Interviewer: What surface of the target does the binder cover?

Designer: A patch of loops bordered by helices and strands, rich in polar and acidic side chains, on a nuclear transport factor 2 family protein from Aliidiomarina. Every structure and binding effect we discuss is computed rather than measured.

Interviewer: The target sequence is: MRKVLGTLFFVIAISSHAYADTPDSAGAKAAVDHFLYGASINDAQIHGAFWADDLTYTSSRGTRFGRAELMSGMQGTTPIAEDQVTTWFSAEDVELKTYGETVIVNFTLISKNTDGDVIGRHYNSGVLVFRDNRWQAVNWNATAAAN

The starting antibody Fv, numbered sequentially along each chain, is: VH: QVQLQQSDAELVKPGASVKISCKASGYTSTNKYIHWAKQKPEQGLEWIGYIKLKTGSTKYNEKFKGKATLTADKSSSTAYMQLNSLTSEDSAVYFCKRSSFKHWGQGTTLTVSS VL: DIQMTQSPASLSVSVGETVTITCRASENIEDYLAWYQQKQGKSPQLLVYAASSLADGVPSRFSGSGSGTQYSLKINSLQSEDFGSYYCQHYLFLPLTFGGGTRLEIK

Folding the sequences together gives this model.
Amino acid sequence: MRKVLGTLFFVIAISSHAYADTPDSAGAKAAVDHFLYGASINDAQIHGAFWADDLTYTSSRGTRFGRAELMSGMQGTTPIAEDQVTTWFSAEDVELKTYGETVIVNFTLISKNTDGDVIGRHYNSGVLVFRDNRWQAVNWNATAAAN
Amino acid sequence: QVQLQQSDAELVKPGASVKISCKASGYTSTNKYIHWAKQKPEQGLEWIGYIKLKTGSTKYNEKFKGKATLTADKSSSTAYMQLNSLTSEDSAVYFCKRSSFKHWGQGTTLTVSS
Amino acid sequence: DIQMTQSPASLSVSVGETVTITCRASENIEDYLAWYQQKQGKSPQLLVYAASSLADGVPSRFSGSGSGTQYSLKINSLQSEDFGSYYCQHYLFLPLTFGGGTRLEIK
Repeated sequence: MRKVLGTLFFVIAISSHAYADTPDSAGAKAAVDHFLYGASINDAQIHGAFWADDLTYTSSRGTRFGRAELMSGMQGTTPIAEDQVTTWFSAEDVELKTYGETVIVNFTLISKNTDGDVIGRHYNSGVLVFRDNRWQAVNWNATAAAN
Repeated sequence: QVQLQQSDAELVKPGASVKISCKASGYTSTNKYIHWAKQKPEQGLEWIGYIKLKTGSTKYNEKFKGKATLTADKSSSTAYMQLNSLTSEDSAVYFCKRSSFKHWGQGTTLTVSS
Repeated sequence: DIQMTQSPASLSVSVGETVTITCRASENIEDYLAWYQQKQGKSPQLLVYAASSLADGVPSRFSGSGSGTQYSLKINSLQSEDFGSYYCQHYLFLPLTFGGGTRLEIK
């Protein structure tokens, strides 16, 4: 399976873990930041915890699939030690629209090499719900930025 | 514009050491990584390791520990690779490069000959 | 360490032909794959990154594809300037490793 992340990210390691399980917009943002850190170090548990069982994912390559298909490409992977990571992911221009226990998130996904050069930009749009004491993505779309 | 300028080709005897340089220009090189690779004729490329110019921090491919030593002079934005106890197996072209896929030095040919 | 197996090792072809070079990784590299072209006596030049993203200035006759452990570089309607060596390289994590190369020669 091609990863949703045929793109590359940088992650700023911050204390986002402290907010990820709160049912507010700060908790939703913390969930996104933690997911991007997990993606950067190739941690399938962190990566997979972001996706809901009822996820619909629409990729930048025009394919549509659910959580099971998305996660099948990460079976048997192990996390990368941070000093061995070559590509880091981060979110810029984060916009959250809160509707009770549902959040619509939009951000620009930035991929950077270890020198800090931007090597990729993707617009991400998703829907998070607070369910089972955590924020989960139930709908996701990624599109390569034109500029 | 980033440019990486490597030192000239070397012809050396077995058992000697050599120090190859890679000078970065075009902007400040602080917080930047310089990677090194070896290319033998018809055997492709091998990654040797990197050095972070600002701190001198290094990481090596296990195959090259003891063979290669990476150092840097951040005031001149220059990275160095010393190769020790040279044998004919060390005859190759050596490249420096940035973490970017695009920025490679021109290569330094090392010939180890008796 | 992830091992990259590239084939064929050499290929003798004529201008105008279409060629495909393949690269197999010993484990899933998740599209963290680059392709380089190298002319004799020169440094490698990036053609493709992220398995399928064409580098700026690279002609559209080059394309990359594949996923998981199997990747390909395709050159449509080969031109005289395309002769040289080609290498794949994974960059999922350190150490970086390269395929053994493919020498593309004029028939």

What happens with aspartate in place of heavy Ser99 and phenylalanine in place of light Tyr49?

Designer: That variant is predicted to bind much more weakly than the start, our baseline, and has no reliable pose. Ser99, in CDR-H3, hydrogen-bonds to target Thr114 and Asp115, while framework Tyr49 only grazes target Ile119. A carboxylate beside Asp115 could be repelled, but the mutations aren't tested separately.

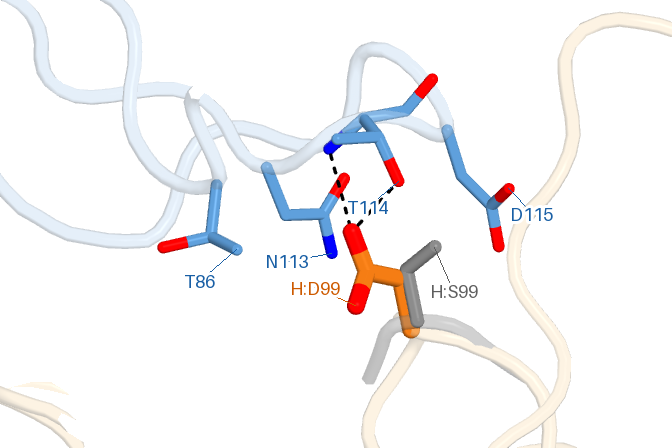
Aspartate in place of heavy Ser99 near target Asn113, Thr114 and Asp115, with the old side chain gray, the new orange and target residues blue. Each close-up shows one of several predicted models, with close polar atoms joined by dashes; the discussion ignores those that don't recur across predictions.

Interviewer: And glutamate in place of light Tyr32?

Designer: Predicted binding is far weaker, with no trustworthy placement. This CDR-L1 tyrosine merely brushes target Phe89, which hardly explains the drop. Perhaps a negative charge is unwelcome here.

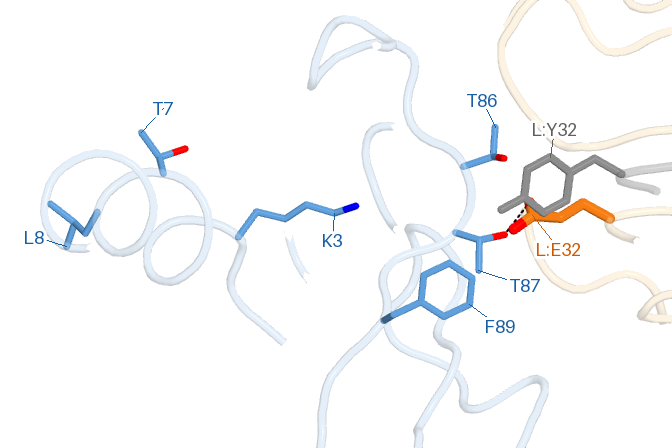
Glutamate in place of light Tyr32, with target Thr86, Thr87 and Phe89.

Interviewer: Isoleucine in place of heavy Tyr33?

Designer: It is expected to bind much more weakly, and its position is uncertain. Tyr33, in CDR-H1, rests against target Thr114, and its backbone hydrogen-bonds to target Asp115. A branched, nonpolar side chain may fit poorly against that polar loop.

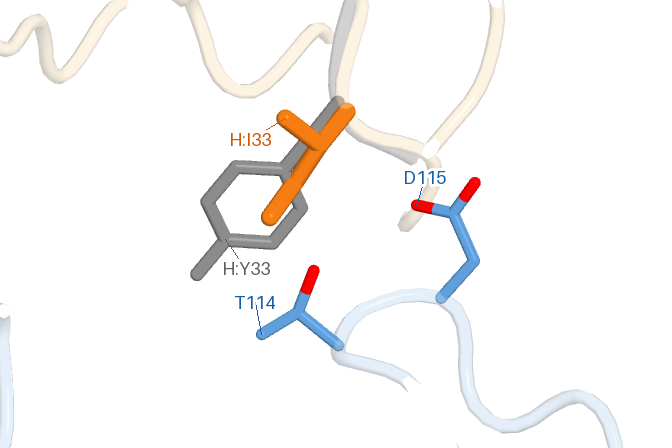
Isoleucine in place of heavy Tyr33, laid onto the earlier pose, with target Thr114 and Asp115.

Interviewer: How about aspartate in place of light Tyr91?

Designer: Modelled binding weakens sharply, and no convincing complex emerges. This CDR-L3 residue hydrogen-bonds to target Thr86 through its backbone. Aspartate could do that too, so I suspect the ring helps shape the loop.

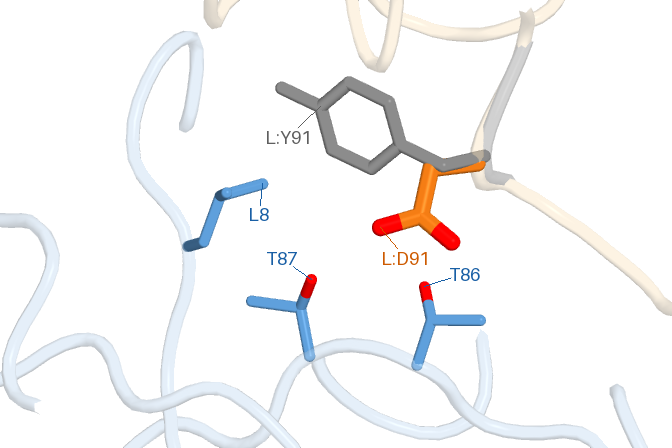
Aspartate in place of light Tyr91, laid onto the earlier pose, with target Thr86 and Thr87.

Interviewer: Threonine in place of light Glu30?

Designer: This variant is predicted to bind more tightly and becomes the baseline. Glu30, in CDR-L1, hydrogen-bonds to target Asn42, whereas threonine only skims Asn42, Gly73 and Thr77. Nearby light Asn28 gains a hydrogen bond to the target Gln75 backbone and packing against Thr77. Heavy Ser99 adds a bond to target Asp115, though heavy Lys59 stops leaning on target Gln84. A smaller, neutral residue may let the loop settle closer.

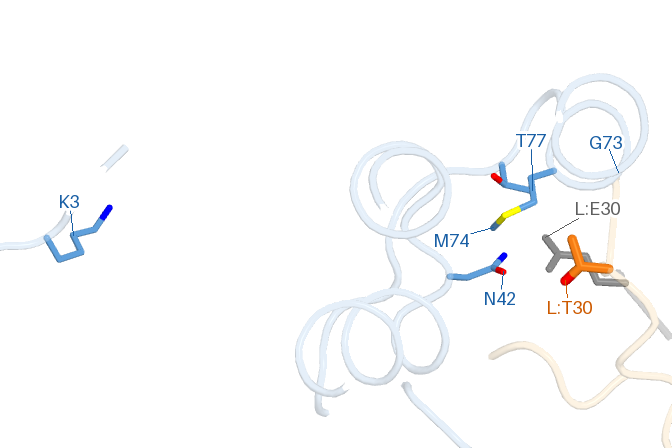
Threonine in place of light Glu30, with target Asn42, Gly73 and Thr77.

Interviewer: What about serine in place of light Asp31 with glutamine in place of light Leu92?

Designer: The pair is predicted to bind far more weakly, without a dependable pose. Asp31, in CDR-L1, forms a salt bridge with target Arg61, and Leu92, in CDR-L3, lies against target Asn42 and Ile80. Losing either the charge or the hydrophobic surface could be responsible.

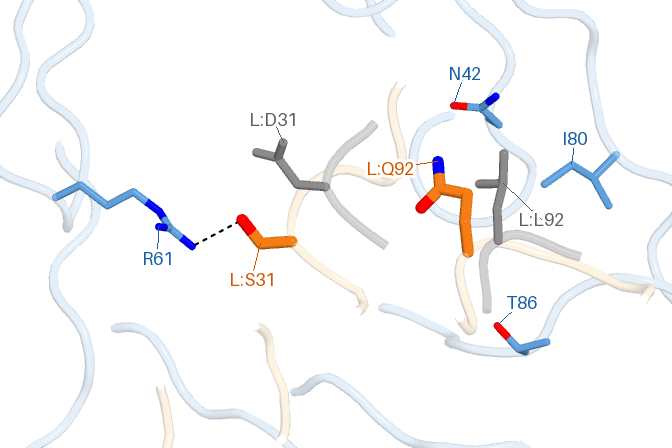
Serine in place of light Asp31 and glutamine in place of light Leu92, with target Asn42, Arg61 and Ile80.

Interviewer: Valine in place of light Leu94?

Designer: Expected binding is much weaker, and the binder can't be placed with confidence. Leu94, in CDR-L3, presses against target Gln84. Valine is shorter and may not reach.

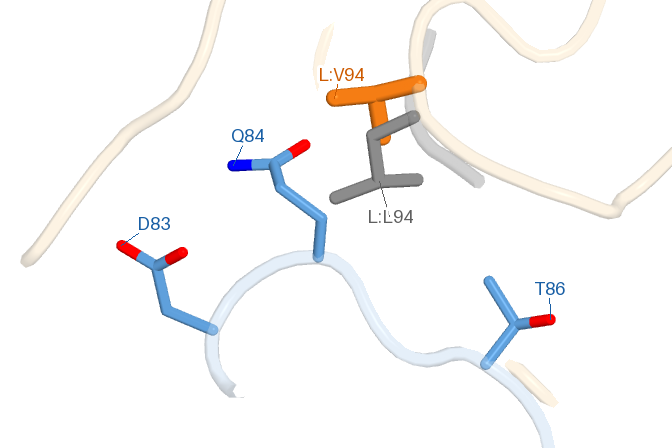
Valine in place of light Leu94, with target Asp83, Gln84 and Thr86.

Interviewer: Asparagine in place of light Thr30?

Designer: Predicted binding is about the same, so threonine stays. Asparagine also touches the target only lightly, at Arg2 and Asn42. Light Asn28 loses its contacts with target Gln75 and Thr77, and light Tyr49 its bond to the target Ile119 backbone, while heavy Lys59 regains its packing on target Gln84. Either small, neutral residue seems acceptable, so those Asn28 contacts may not be what gives threonine its edge over glutamate.

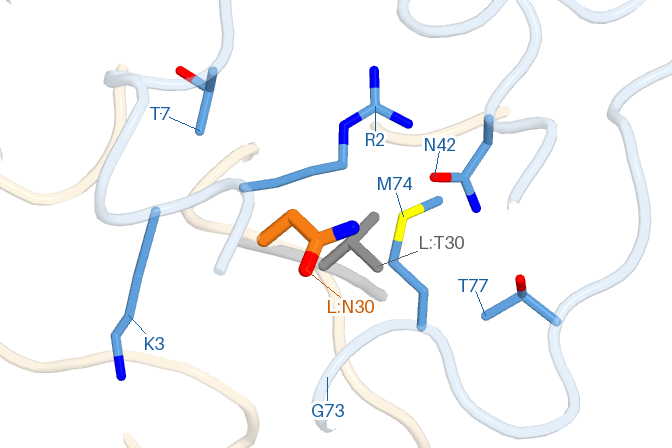
Asparagine in place of light Thr30, with target Arg2, Asn42, Gly73 and Thr77.

Interviewer: Phenylalanine in place of heavy Tyr33, plus threonine in place of heavy Tyr50?

Designer: Together they are predicted to bind more weakly, with the pose left in doubt. Phenylalanine removes the hydroxyl from the ring beside target Thr114, and threonine shrinks a CDR-H2 residue that just reaches target Asp83. I can't tell which matters.

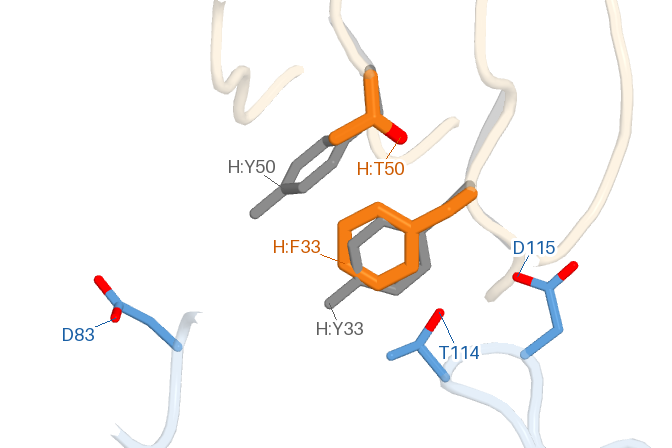
Phenylalanine in place of heavy Tyr33 and threonine in place of heavy Tyr50, laid onto the earlier pose, with target Asp83, Thr114 and Asp115.

Interviewer: Tryptophan in place of light Leu94?

Designer: Tighter binding is predicted, and this is the new baseline. Where leucine lies against target Gln84, tryptophan covers both Gln84 and Thr86, and its backbone hydrogen-bonds to Gln84. Heavy Lys59 trades its salt bridge with target Asp83 for a hydrogen bond to Gln84. Taken with valine, this suggests the position rewards a broad side chain.

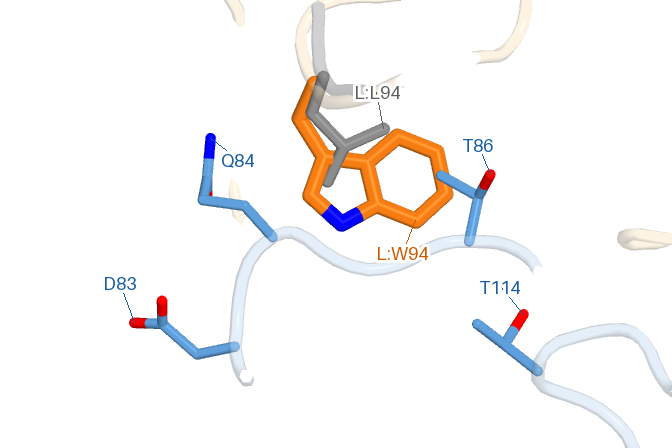
Tryptophan in place of light Leu94, with target Asp83, Gln84 and Thr86.

Interviewer: Proline in place of light Tyr91?

Designer: It is modelled as binding much more weakly, with no settled pose. Proline removes the aromatic ring and constrains the backbone that bonds to target Thr86. Either could distort CDR-L3.

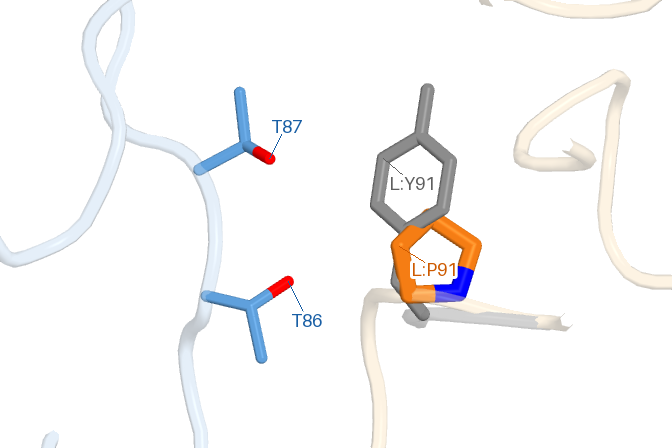
Proline in place of light Tyr91, laid onto the earlier pose, with target Thr86 and Thr87.

Interviewer: What does isoleucine in place of heavy Tyr33 do on this baseline?

Designer: The variant is predicted to bind more weakly, and it docks differently. Tyrosine sits against target Thr114 and Asp115, with a backbone bond to the latter, but isoleucine ends up on target Thr86. It again seems a poor match for the Asp115 loop.

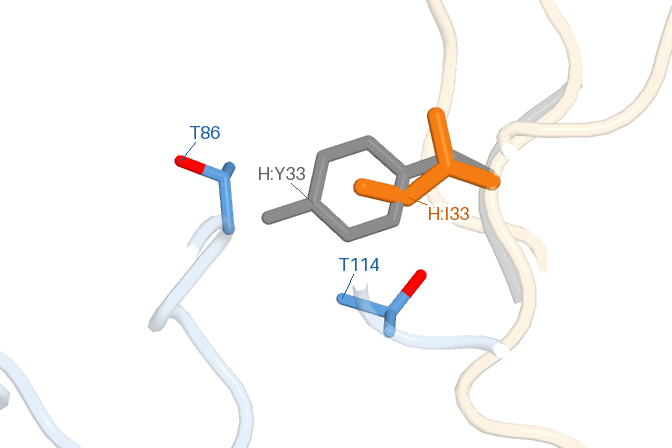
Isoleucine in place of heavy Tyr33, with the old binder laid onto the new pose, near target Thr86 and Thr114.

Interviewer: Lysine in place of light Tyr91?

Designer: Computed binding is far weaker, and no credible pose appears. Like aspartate, lysine has a backbone that could bond to target Thr86. With both charges and proline faring badly, the tyrosine side chain itself probably matters.

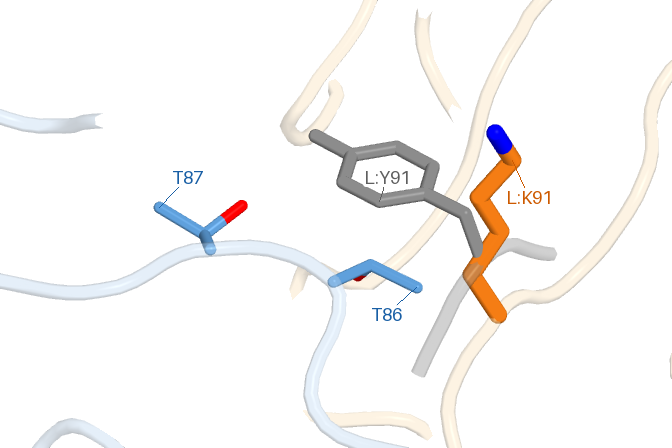
Lysine in place of light Tyr91, with target Thr86 and Thr87.

Interviewer: Threonine in place of heavy Ser100?

Designer: Weaker binding is expected. This CDR-H3 serine grazes target Asn113, Asp115 and Asp117, and threonine grazes only Asn113. Neighboring Ser99 gains a bond to Asn113 but loses its bond to Thr114 and its packing on Asp115, and light-chain contacts shift too. The added methyl may nudge the loop out of position.

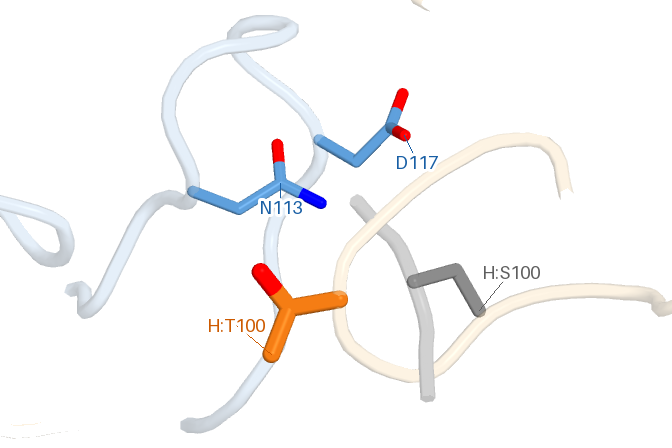
Threonine in place of heavy Ser100, with target Asn113 and Asp117.

Interviewer: Glycine in place of heavy Ser99?

Designer: That is predicted to bind more weakly. Serine nestles against target Asn113 and Asp115 and hydrogen-bonds to Thr114, while glycine offers just a backbone bond to Asp115. Light Trp94 and heavy Lys59 lose their bonds to target Gln84, although light Tyr49 gains packing on target Ile119 and Gly120. The serine's small, neutral hydroxyl appears to suit this loop.

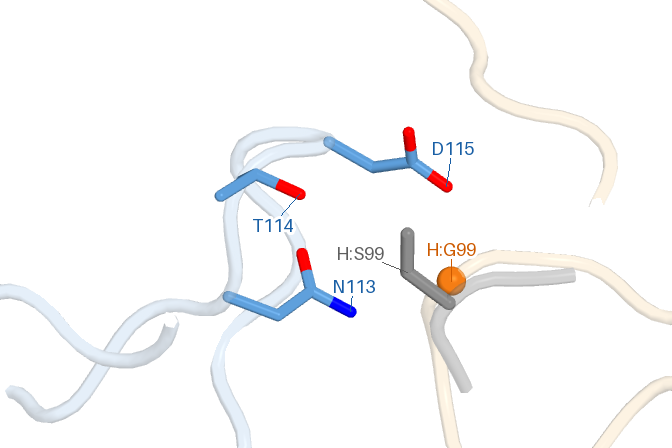
Glycine in place of heavy Ser99, with target Asn113, Thr114 and Asp115.

Interviewer: Glutamate in place of heavy Tyr33, with arginine in place of light Tyr32?

Designer: This variant is predicted to bind much more tightly and takes over as the baseline. Light Tyr32 rests on target Thr87, whereas arginine lies against Phe89 and hydrogen-bonds to Asn42 and the backbones of Ala39 and Ser40. Its long side chain, tipped with hydrogen-bond donors, plausibly suits those acceptors, as glutamate there would not.

Heavy Glu33 keeps the tyrosine's packing and backbone bond and adds a hydrogen bond to target Thr114, though it brings a like charge close to Asp115. Heavy Ser99 shifts its bond from target Thr114 to Asn113. Neither mutation is tested alone, so the credit belongs to the pair.

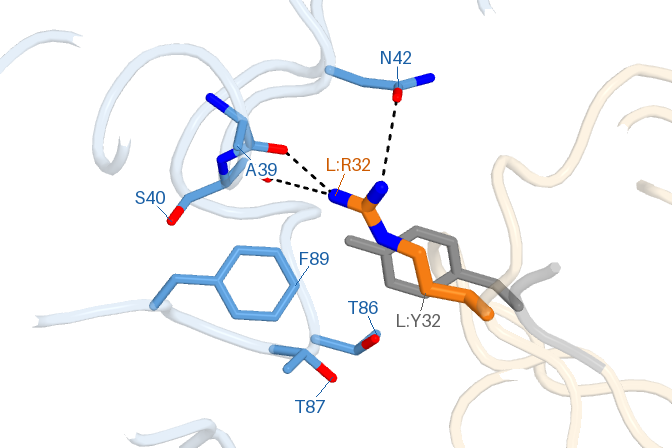
Arginine in place of light Tyr32, with target Ala39, Ser40, Asn42 and Phe89.

Interviewer: Which design is best overall?

Designer: That one, carrying heavy Glu33 and light Thr30, Arg32 and Trp94. It is predicted to bind much more tightly than the start, with a confidently modelled interface.

Its sequence is: VH: QVQLQQSDAELVKPGASVKISCKASGYTSTNKEIHWAKQKPEQGLEWIGYIKLKTGSTKYNEKFKGKATLTADKSSSTAYMQLNSLTSEDSAVYFCKRSSFKHWGQGTTLTVSS VL: DIQMTQSPASLSVSVGETVTITCRASENITDRLAWYQQKQGKSPQLLVYAASSLADGVPSRFSGSGSGTQYSLKINSLQSEDFGSYYCQHYLFWPLTFGGGTRLEIK

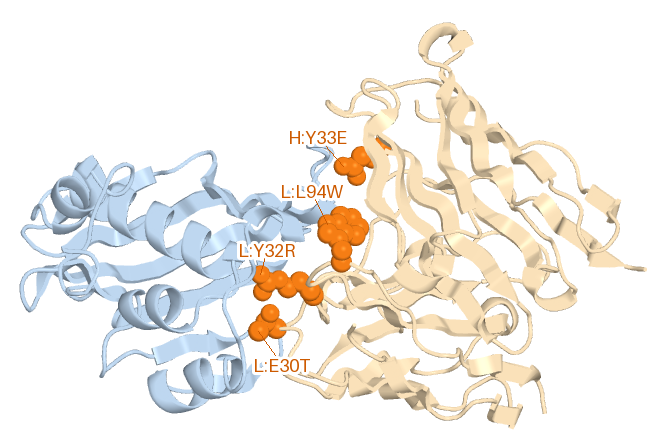
The final complex, with the target pale blue, the binder pale orange and side chains that differ from the start as orange spheres.

Interviewer: So what does this target want from a binder?

Designer: At the target's loop from Asn113 to Asp117, the predictions favor polar partners: heavy Arg98 for salt bridges to Asp115 and Asp117, and small serines at heavy 99 and 100. They favor glutamate at heavy 33 together with arginine at light 32, which reaches target Ala39, Ser40 and Asn42.

Along the target's stretch from Ile80 to Thr87, they favor bulky CDR-L3 side chains, notably light Tyr91 and Trp94, with Leu92 and Phe93 covering Ile80. Light 30 does best small, polar and neutral.

They argue against isoleucine at heavy 33, glycine at heavy 99, threonine at heavy 100, glutamate at light 32, valine at light 94, and charge or proline at light 91. Aspartate at heavy 99 and the loss of light Asp31 or Leu92 also look risky, though that evidence comes only from paired mutations.